# Fitting a minibinder to a LytTR-type domain

How can a small protein cover exposed leucines and an isoleucine while also satisfying the charges, hydroxyls and backbone groups between them? That is the problem posed by this site, formed mostly of strands and loops, on an HTH LytTR-type domain-containing protein from Cohnella.

Target sequence: MLLPLLNSRGEHRLLDVKEIVYLQTDGAGKMTIYSYDDEYKMISTVKDLSDLLQESGFVRTDRGTLVHPKRVETFDGILNIVKLRTRNGEVIAPVSGKAQKQIMSYLKSLREVKMDEE

Starting binder, 85 residues: SVLSELMEVIEEGVENDDYEGAVEGLIEVLEENADDDGNITLEVVKSDGTVEDVTIPKAEVEEFFKKWIKYLFRYRRRRRARRRR

Predicted starting complex, target first:
């Protein structure tokens, strides 16, 4: 599924949801979508794609954070974090206590498709 | 670019709460920019981070952006429904 987004230079681009690593909203409600290579903003008429992305298999780990579960390299249940990778290196995203069971259940289902190990 | 024209027309239709105008504008941009084989060329971000021109049949581009328009108007209607309550 392709999303029409604005890249870091304000140019319209089509980004496949498979290329999204994670997304976060700030305290003002502005959403940033992160791929391996760049960051993207919403078009002016849409402020939140969380529902659409969750229907596409994204998992909410915390209040402002959705992750692409196939892009999660590790889940640390002691620290309650997930680790992801971008071109700038490792990214740590928080996992709320409420999201922990959902994350673990989803990662188990990915193991049936042969998931990468640490 | 064609993608920028498409998004500008769609965003204008959403801003004006004009679903039919957004769809008509989408179709007009596609017809004006289709090549001799009936295809549209769009900029797509590839897995290696580069931008590549992808040539797609006009009908497939129309179908894709119609779904996007429907999503945008459904999203907007839910927000208006909350305001009425």

All structures and binding effects here come from computation, not measurement. Each variant is built on and compared with the baseline, the best design so far. Target residues are labelled as such; all others belong to the binder.

## 1. E43Y+V44I

Q: In strand 1, E43 grazes target R13 and L14, while V44 rests on target L14. What does enlarging both do?

A: Computed binding goes down. The binder shifts, I44 meets target L2, and M7 and E11 leave target I43. The added bulk may unsettle the strand's fit.

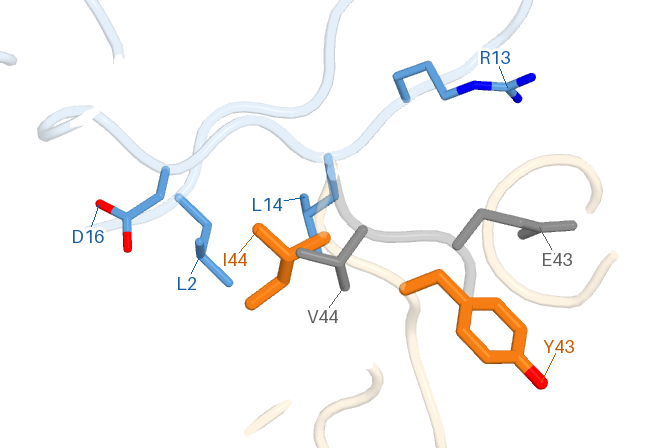
V44I and E43Y near target L2, R13 and L14, with old side chains gray, new ones orange and target residues blue. Only one of the repeated predictions is pictured each time, with dashes for its possible hydrogen bonds; the text goes by what most predictions agree on, which may be fewer bonds.

## 2. S4T+W68F

Q: S4 in helix 1 brushes target H12, and W68 in helix 3 spans target L3, P4, I43 and L49. How do threonine and phenylalanine compare?

A: Predicted binding is about level, and the baseline stays. F68 keeps only target P4, but E43 gains a salt bridge to target R13, and Y71 a hydrogen bond to the backbone of target L52. These may offset the smaller ring.

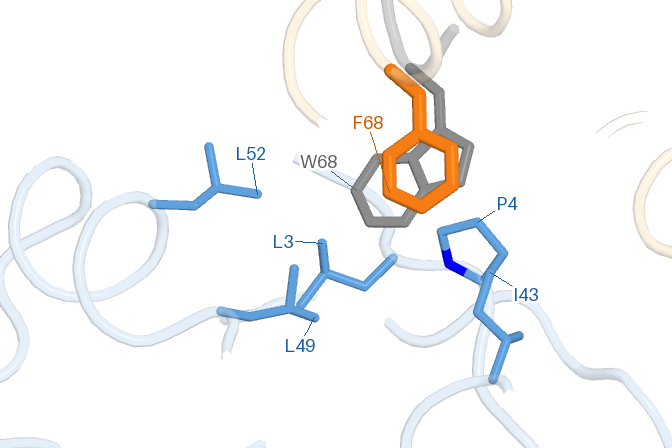
W68F among target L3, P4, I43 and L49.

## 3. D48F+G49T+Y71N

Q: Loop residue D48 skims target D37, the G49 backbone hydrogen-bonds to that aspartate, and Y71 in helix 3 covers target L49 and L52. What follows from replacing all three?

A: The predicted effect is negative. F48 reaches target Y36 and T49 bonds to target D37, but N71 abandons both leucines. Lost hydrophobic cover is a plausible cause.

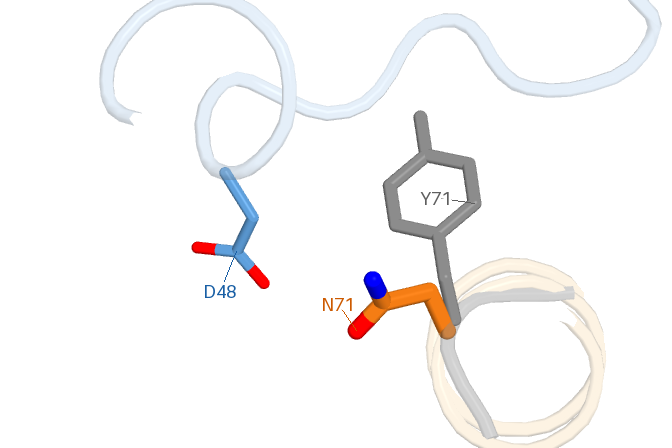
Y71N near target D48, with the old binder laid onto the new pose.

## 4. L3K+V44A

Q: L3 in helix 1 lies across target H12, R13 and L14, sharing the last with V44. Can lysine and alanine stand in?

A: Computed binding drops steeply, and the binder cannot be placed reliably. Lysine may be repelled by target R13, while alanine offers less nonpolar surface.

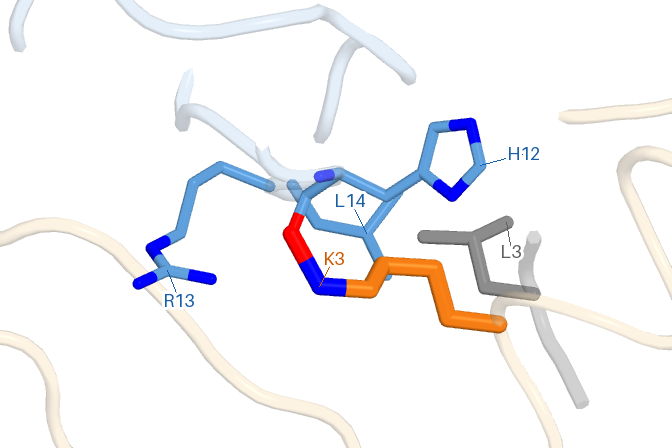
L3K beside target H12, R13 and L14.

## 5. L3M+S4E+V44I

Q: L3 and V44 both meet target L14, and S4 grazes target H12. What if the first two stay hydrophobic and the serine turns acidic?

A: This is predicted to diminish binding. M3 trades target R13 for target P4, and I44 adds target L2. The contacts offer no clear explanation.

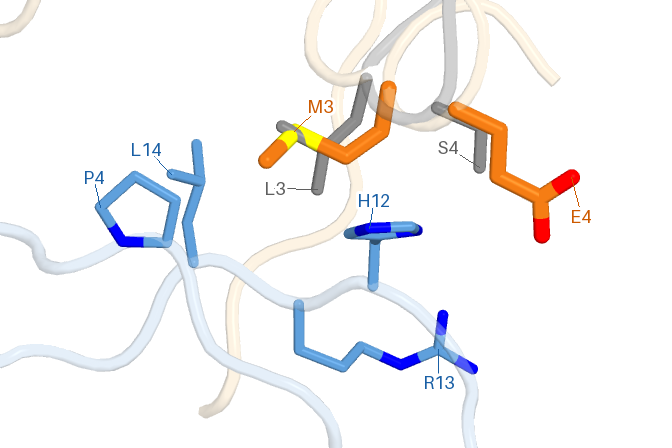
L3M and S4E near target P4, H12, R13 and L14.

## 6. L3I+F64Y

Q: L3 contacts target H12 through L14, and F64 in helix 3 sits against target L2 and L14. Do a moved methyl branch and an added hydroxyl matter?

A: Computed binding falls. I3 loses target R13, and Y64 has no lasting contact. A hydroxyl may be poorly suited to this leucine patch, though either replacement could be responsible.

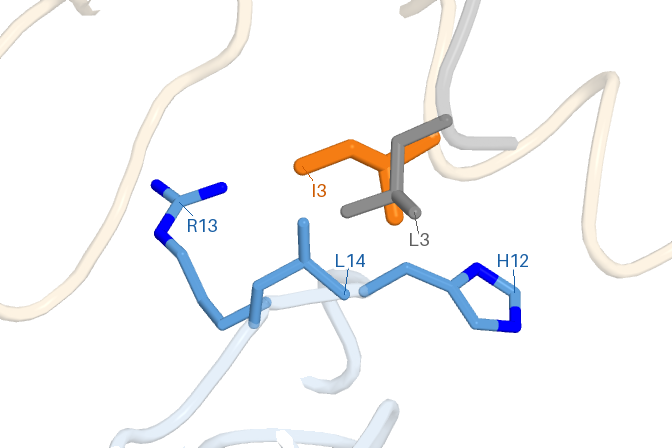
L3I against target H12, R13 and L14.

## 7. D48K+Y71V

Q: D48 lies just within reach of target D37, while Y71 leans on target L49 and L52. What comes of reversing the charge and replacing the ring?

A: The effect on modelled binding is negative. K48 still only brushes target D37, and V71 loses steady contact, probably being too short to reach the leucines.

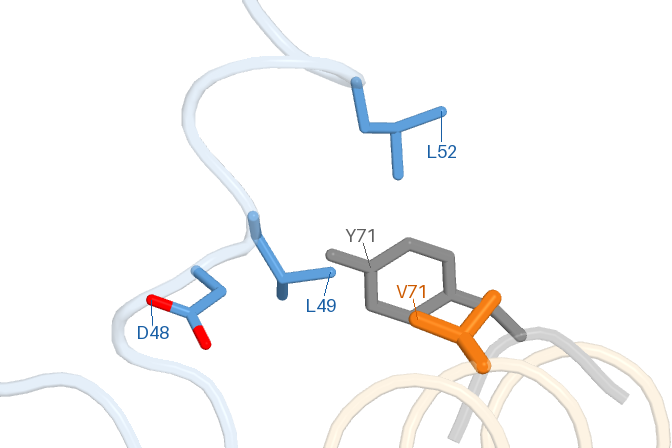
Y71V facing target D48, L49 and L52.

## 8. I10V+V45I+D53N

Q: V45 in strand 1 touches target R13 and L15 and pairs backbones with target L14. I10 (helix 1) and D53 (strand 2) make no lasting contact. How do conservative replacements fare?

A: Computed binding goes down, leaving the binder's placement uncertain. A larger residue at 45 might hinder strand pairing, or trimming I10 might loosen the binder's fold.

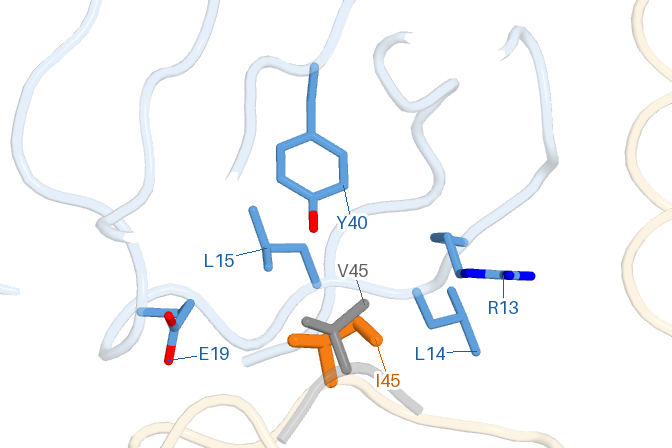
V45I near target R13, L14, L15, E19 and Y40.

## 9. I10V+V45I+W68Y

Q: Suppose the same replacements at 10 and 45 come with tyrosine for W68, which covers target L3, P4, I43 and L49. What then?

A: Predicted binding falls sharply, with no dependable arrangement of the complex. A smaller, hydroxyl-bearing ring on this nonpolar patch may compound the other two replacements.

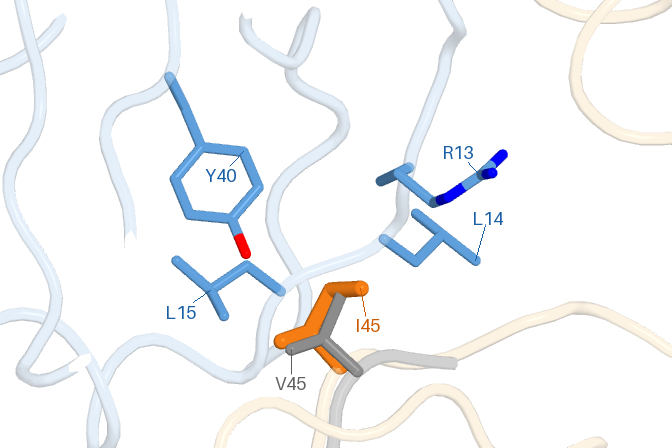
V45I alongside target R13, L14, L15 and Y40.

## 10. E11D+D48T

Q: E11 in helix 1 lies along target I43 and T45, and D48 grazes target D37. What happens when one acid is shortened and the other removed?

A: The pair is predicted to diminish binding. D11 hydrogen-bonds to target T45 but no longer covers target I43, while T48 remains peripheral. Glutamate's extra reach may matter.

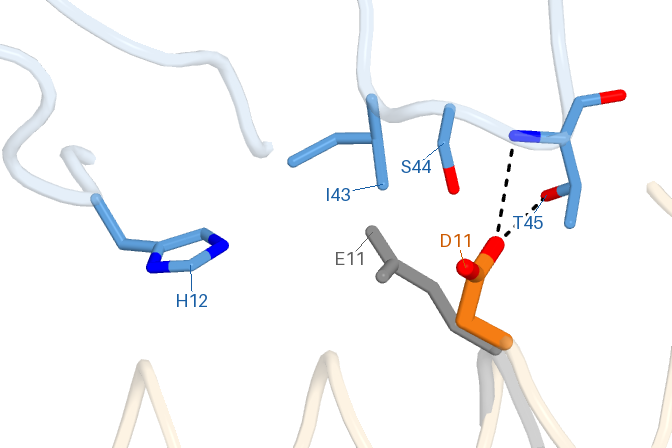
E11D near target I43, S44 and T45.

## 11. L42R+V51Y+L72R

Q: L42 (strand 1), V51 (strand 2) and L72 (helix 3) meet target L14, R13 and V46, respectively. How are larger, more polar side chains received?

A: The predicted effect is strongly negative, and no trustworthy complex emerges. Burying arginines against leucine and valine would probably be costly.

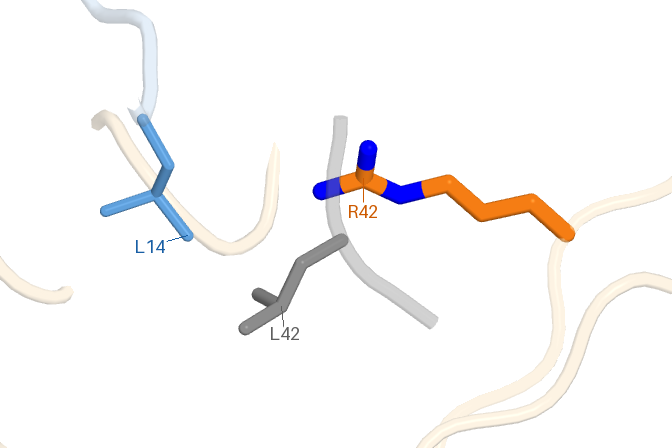
L42R beside target L14, with the variant laid onto the earlier design's pose.

## 12. E15N+V44Q+I56R

Q: V44 rests on target L14, whereas E15 (helix 1) and I56 (strand 2) have no regular target partner. What do two amides and an arginine do?

A: Computed binding goes up, and this becomes the baseline. Q44 lies against target L2, which R56 grazes. N15 brushes target S44 and T45, and E11 gains hydrogen bonds to both. A better polar match to that loop may help, but no replacement can be credited alone.

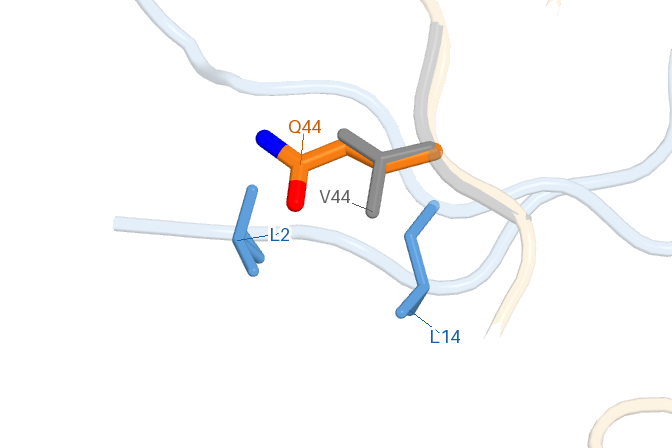
V44Q with target L2 and L14.

## 13. S4I+R56M+R79N

Q: In the new baseline, S4 hydrogen-bonds to target H12, R56 skims target L2, and R79 in helix 3 sits near the like charge of target K47. What does removing the hydroxyl and both charges do?

A: Modelled binding plunges. I4 touches target H12 without the hydrogen bond, M56 and N79 make no steady contact, and E11 loosens its hold on the target loop. Together these losses may outweigh any relief of repulsion.

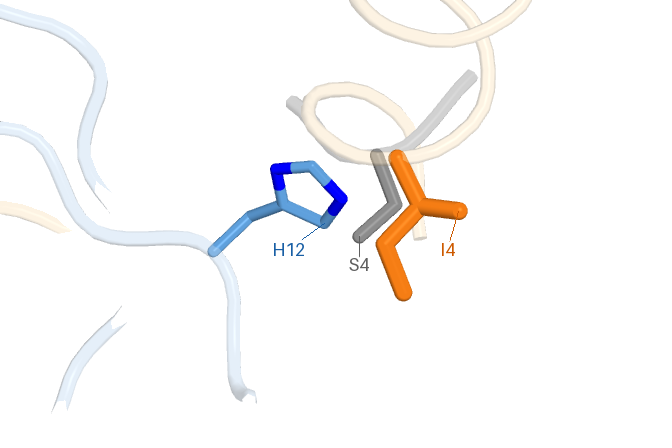
S4I next to target H12.

## 14. S4G+E11A+Q44F

Q: S4 hydrogen-bonds to target H12, E11 does so to target S44 and T45, and Q44 touches target L2. What if all three lose their polar groups?

A: Computed binding declines. F44 keeps target L2 and A11 keeps target I43, but glycine and alanine cannot form side-chain hydrogen bonds, which probably contributes.

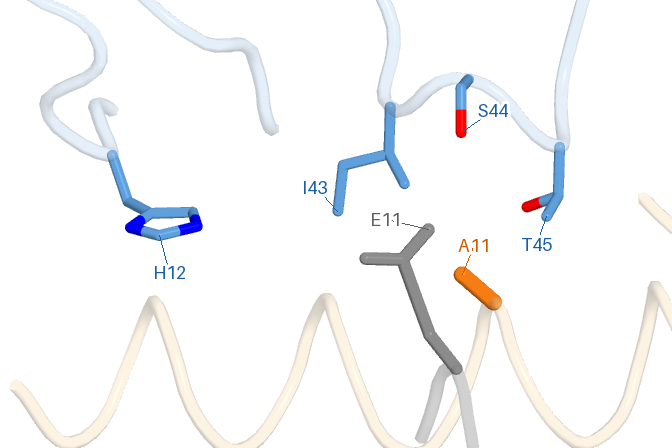
E11A near target I43, S44 and T45.

## 15. L3D+E11Y+N15R

Q: Along helix 1, L3 covers target H12 through L14, while E11 bonds to target S44 and T45 and N15 brushes them. How does this resurfacing fare?

A: It is predicted to diminish binding greatly, and the binder finds no reliable position. Aspartate probably forfeits leucine's packing, and tyrosine may not reproduce glutamate's bonds.

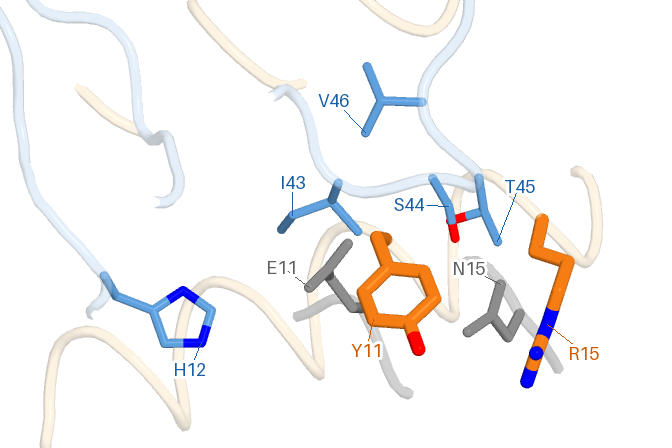
E11Y and N15R by target I43, S44, T45 and V46.

## 16. W68F+L72Y

Q: W68 now contacts target L3, P4, I43 and L52, and L72 meets target V46. What results from shrinking one and enlarging the other?

A: Computed binding goes far down. F68 retains only target P4, Y72 spans target I43 and V46, and E11 loses target T45. Since W68F was tolerated in variant 2, suspicion falls on Y72 or the combination, though the baseline differs.

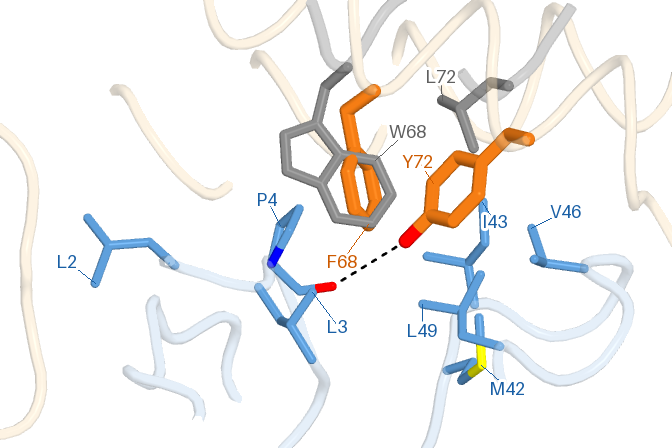
W68F and L72Y among target L3, P4, I43 and V46.

## 17. L3Q+V14L

Q: L3 rests on target H12 through L14, and V14, farther along helix 1, touches target T45. What do glutamine and leucine bring?

A: A strongly negative predicted effect, with no credible placement. Polarity at position 3 is a likely cause, echoing the lysine and aspartate variants, although V14L could contribute.

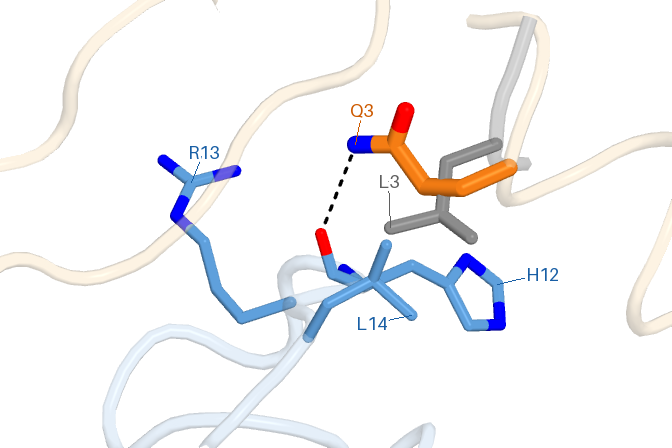
L3Q beside target H12, R13 and L14.

## 18. K46M+L72I

Q: K46 in strand 1 has no lasting target contact, and L72 sits on target V46. What follows from removing a charge and moving a branch?

A: The pair is predicted to boost binding and joins the baseline. M46 stays off the target, and I72 keeps target V46. Y71 gains that valine and Y75 settles against target D48, while E11 gives up target I43 and its bonds to the target backbone. Helix 3 may sit more snugly, though the replacements' roles cannot be separated.

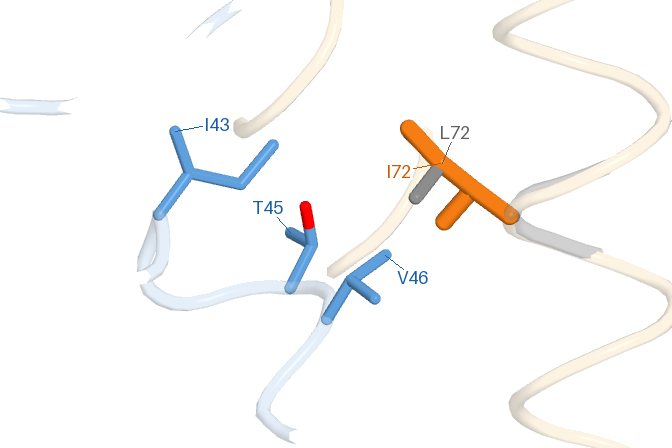
L72I near target I43, T45 and V46.

## 19. E11L+V45K+R76A

Q: E11 bonds to target S44, V45 contacts target R13, L15 and Y40, and R76 in helix 3 grazes target T45. What does redistributing charge do?

A: Computed binding drops heavily. K45 keeps the strand pairing and forms a salt bridge with target D37, but leaves target R13 and Y40, and G49 loses its bond to that aspartate. L11 touches target I43 and S44 without hydrogen bonding. The new ion pair apparently cannot repay these losses.

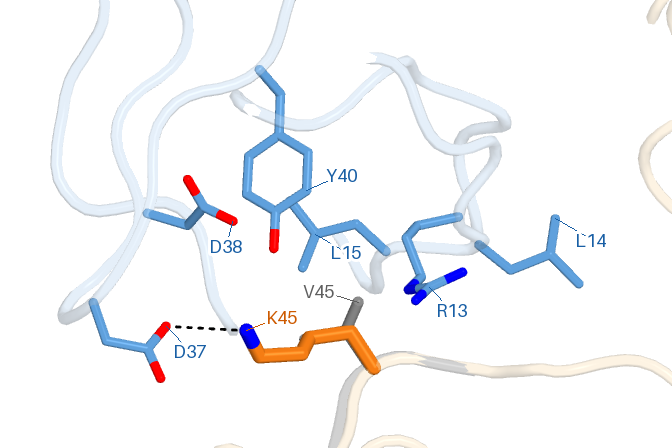
V45K among target R13, L15, D37 and Y40.

## What this target wants

The best design is variant 18, carrying E15N+V44Q+K46M+I56R+L72I. Its interface is confidently modelled, and its predicted binding is far better than the starting design's.

Final sequence: SVLSELMEVIEEGVNNDDYEGAVEGLIEVLEENADDDGNITLEQVMSDGTVEDVTRPKAEVEEFFKKWIKYIFRYRRRRRARRRR

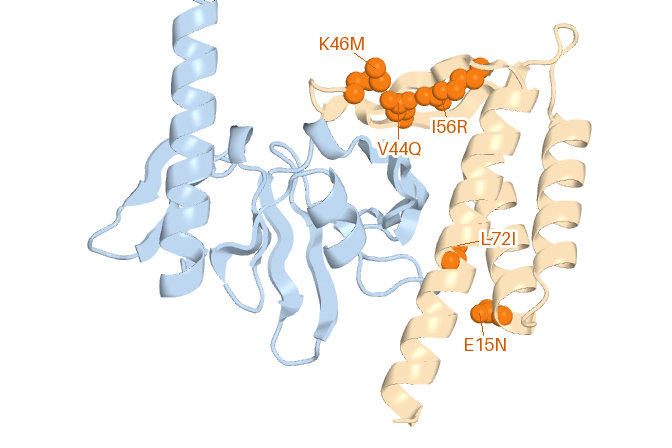
The final complex, with the target pale blue, the binder pale orange and side chains that differ from the start as orange spheres.

The predictions favor hydrophobic cover for target L14 from L3, L42 and F64, beside a compact V45 whose backbone pairs with the target strand. Position 44 accommodates glutamine against target L2. In helix 3 they favor an aromatic at 68 over target P4, tyrosine at 71 reaching target L49 and L52, and a branched aliphatic at 72 on target V46. Polar partners complete the interface: S4 for target H12, E11 for target S44, E43 for target R13 and the G49 backbone for target D37.

Because replacements always come in groups, the cautions are inferences. The predictions argue against polar residues at 3, short side chains at 71, arginine at 42 or 72, added bulk at 45 or 72, and giving up the hydrogen bonds of S4 and E11.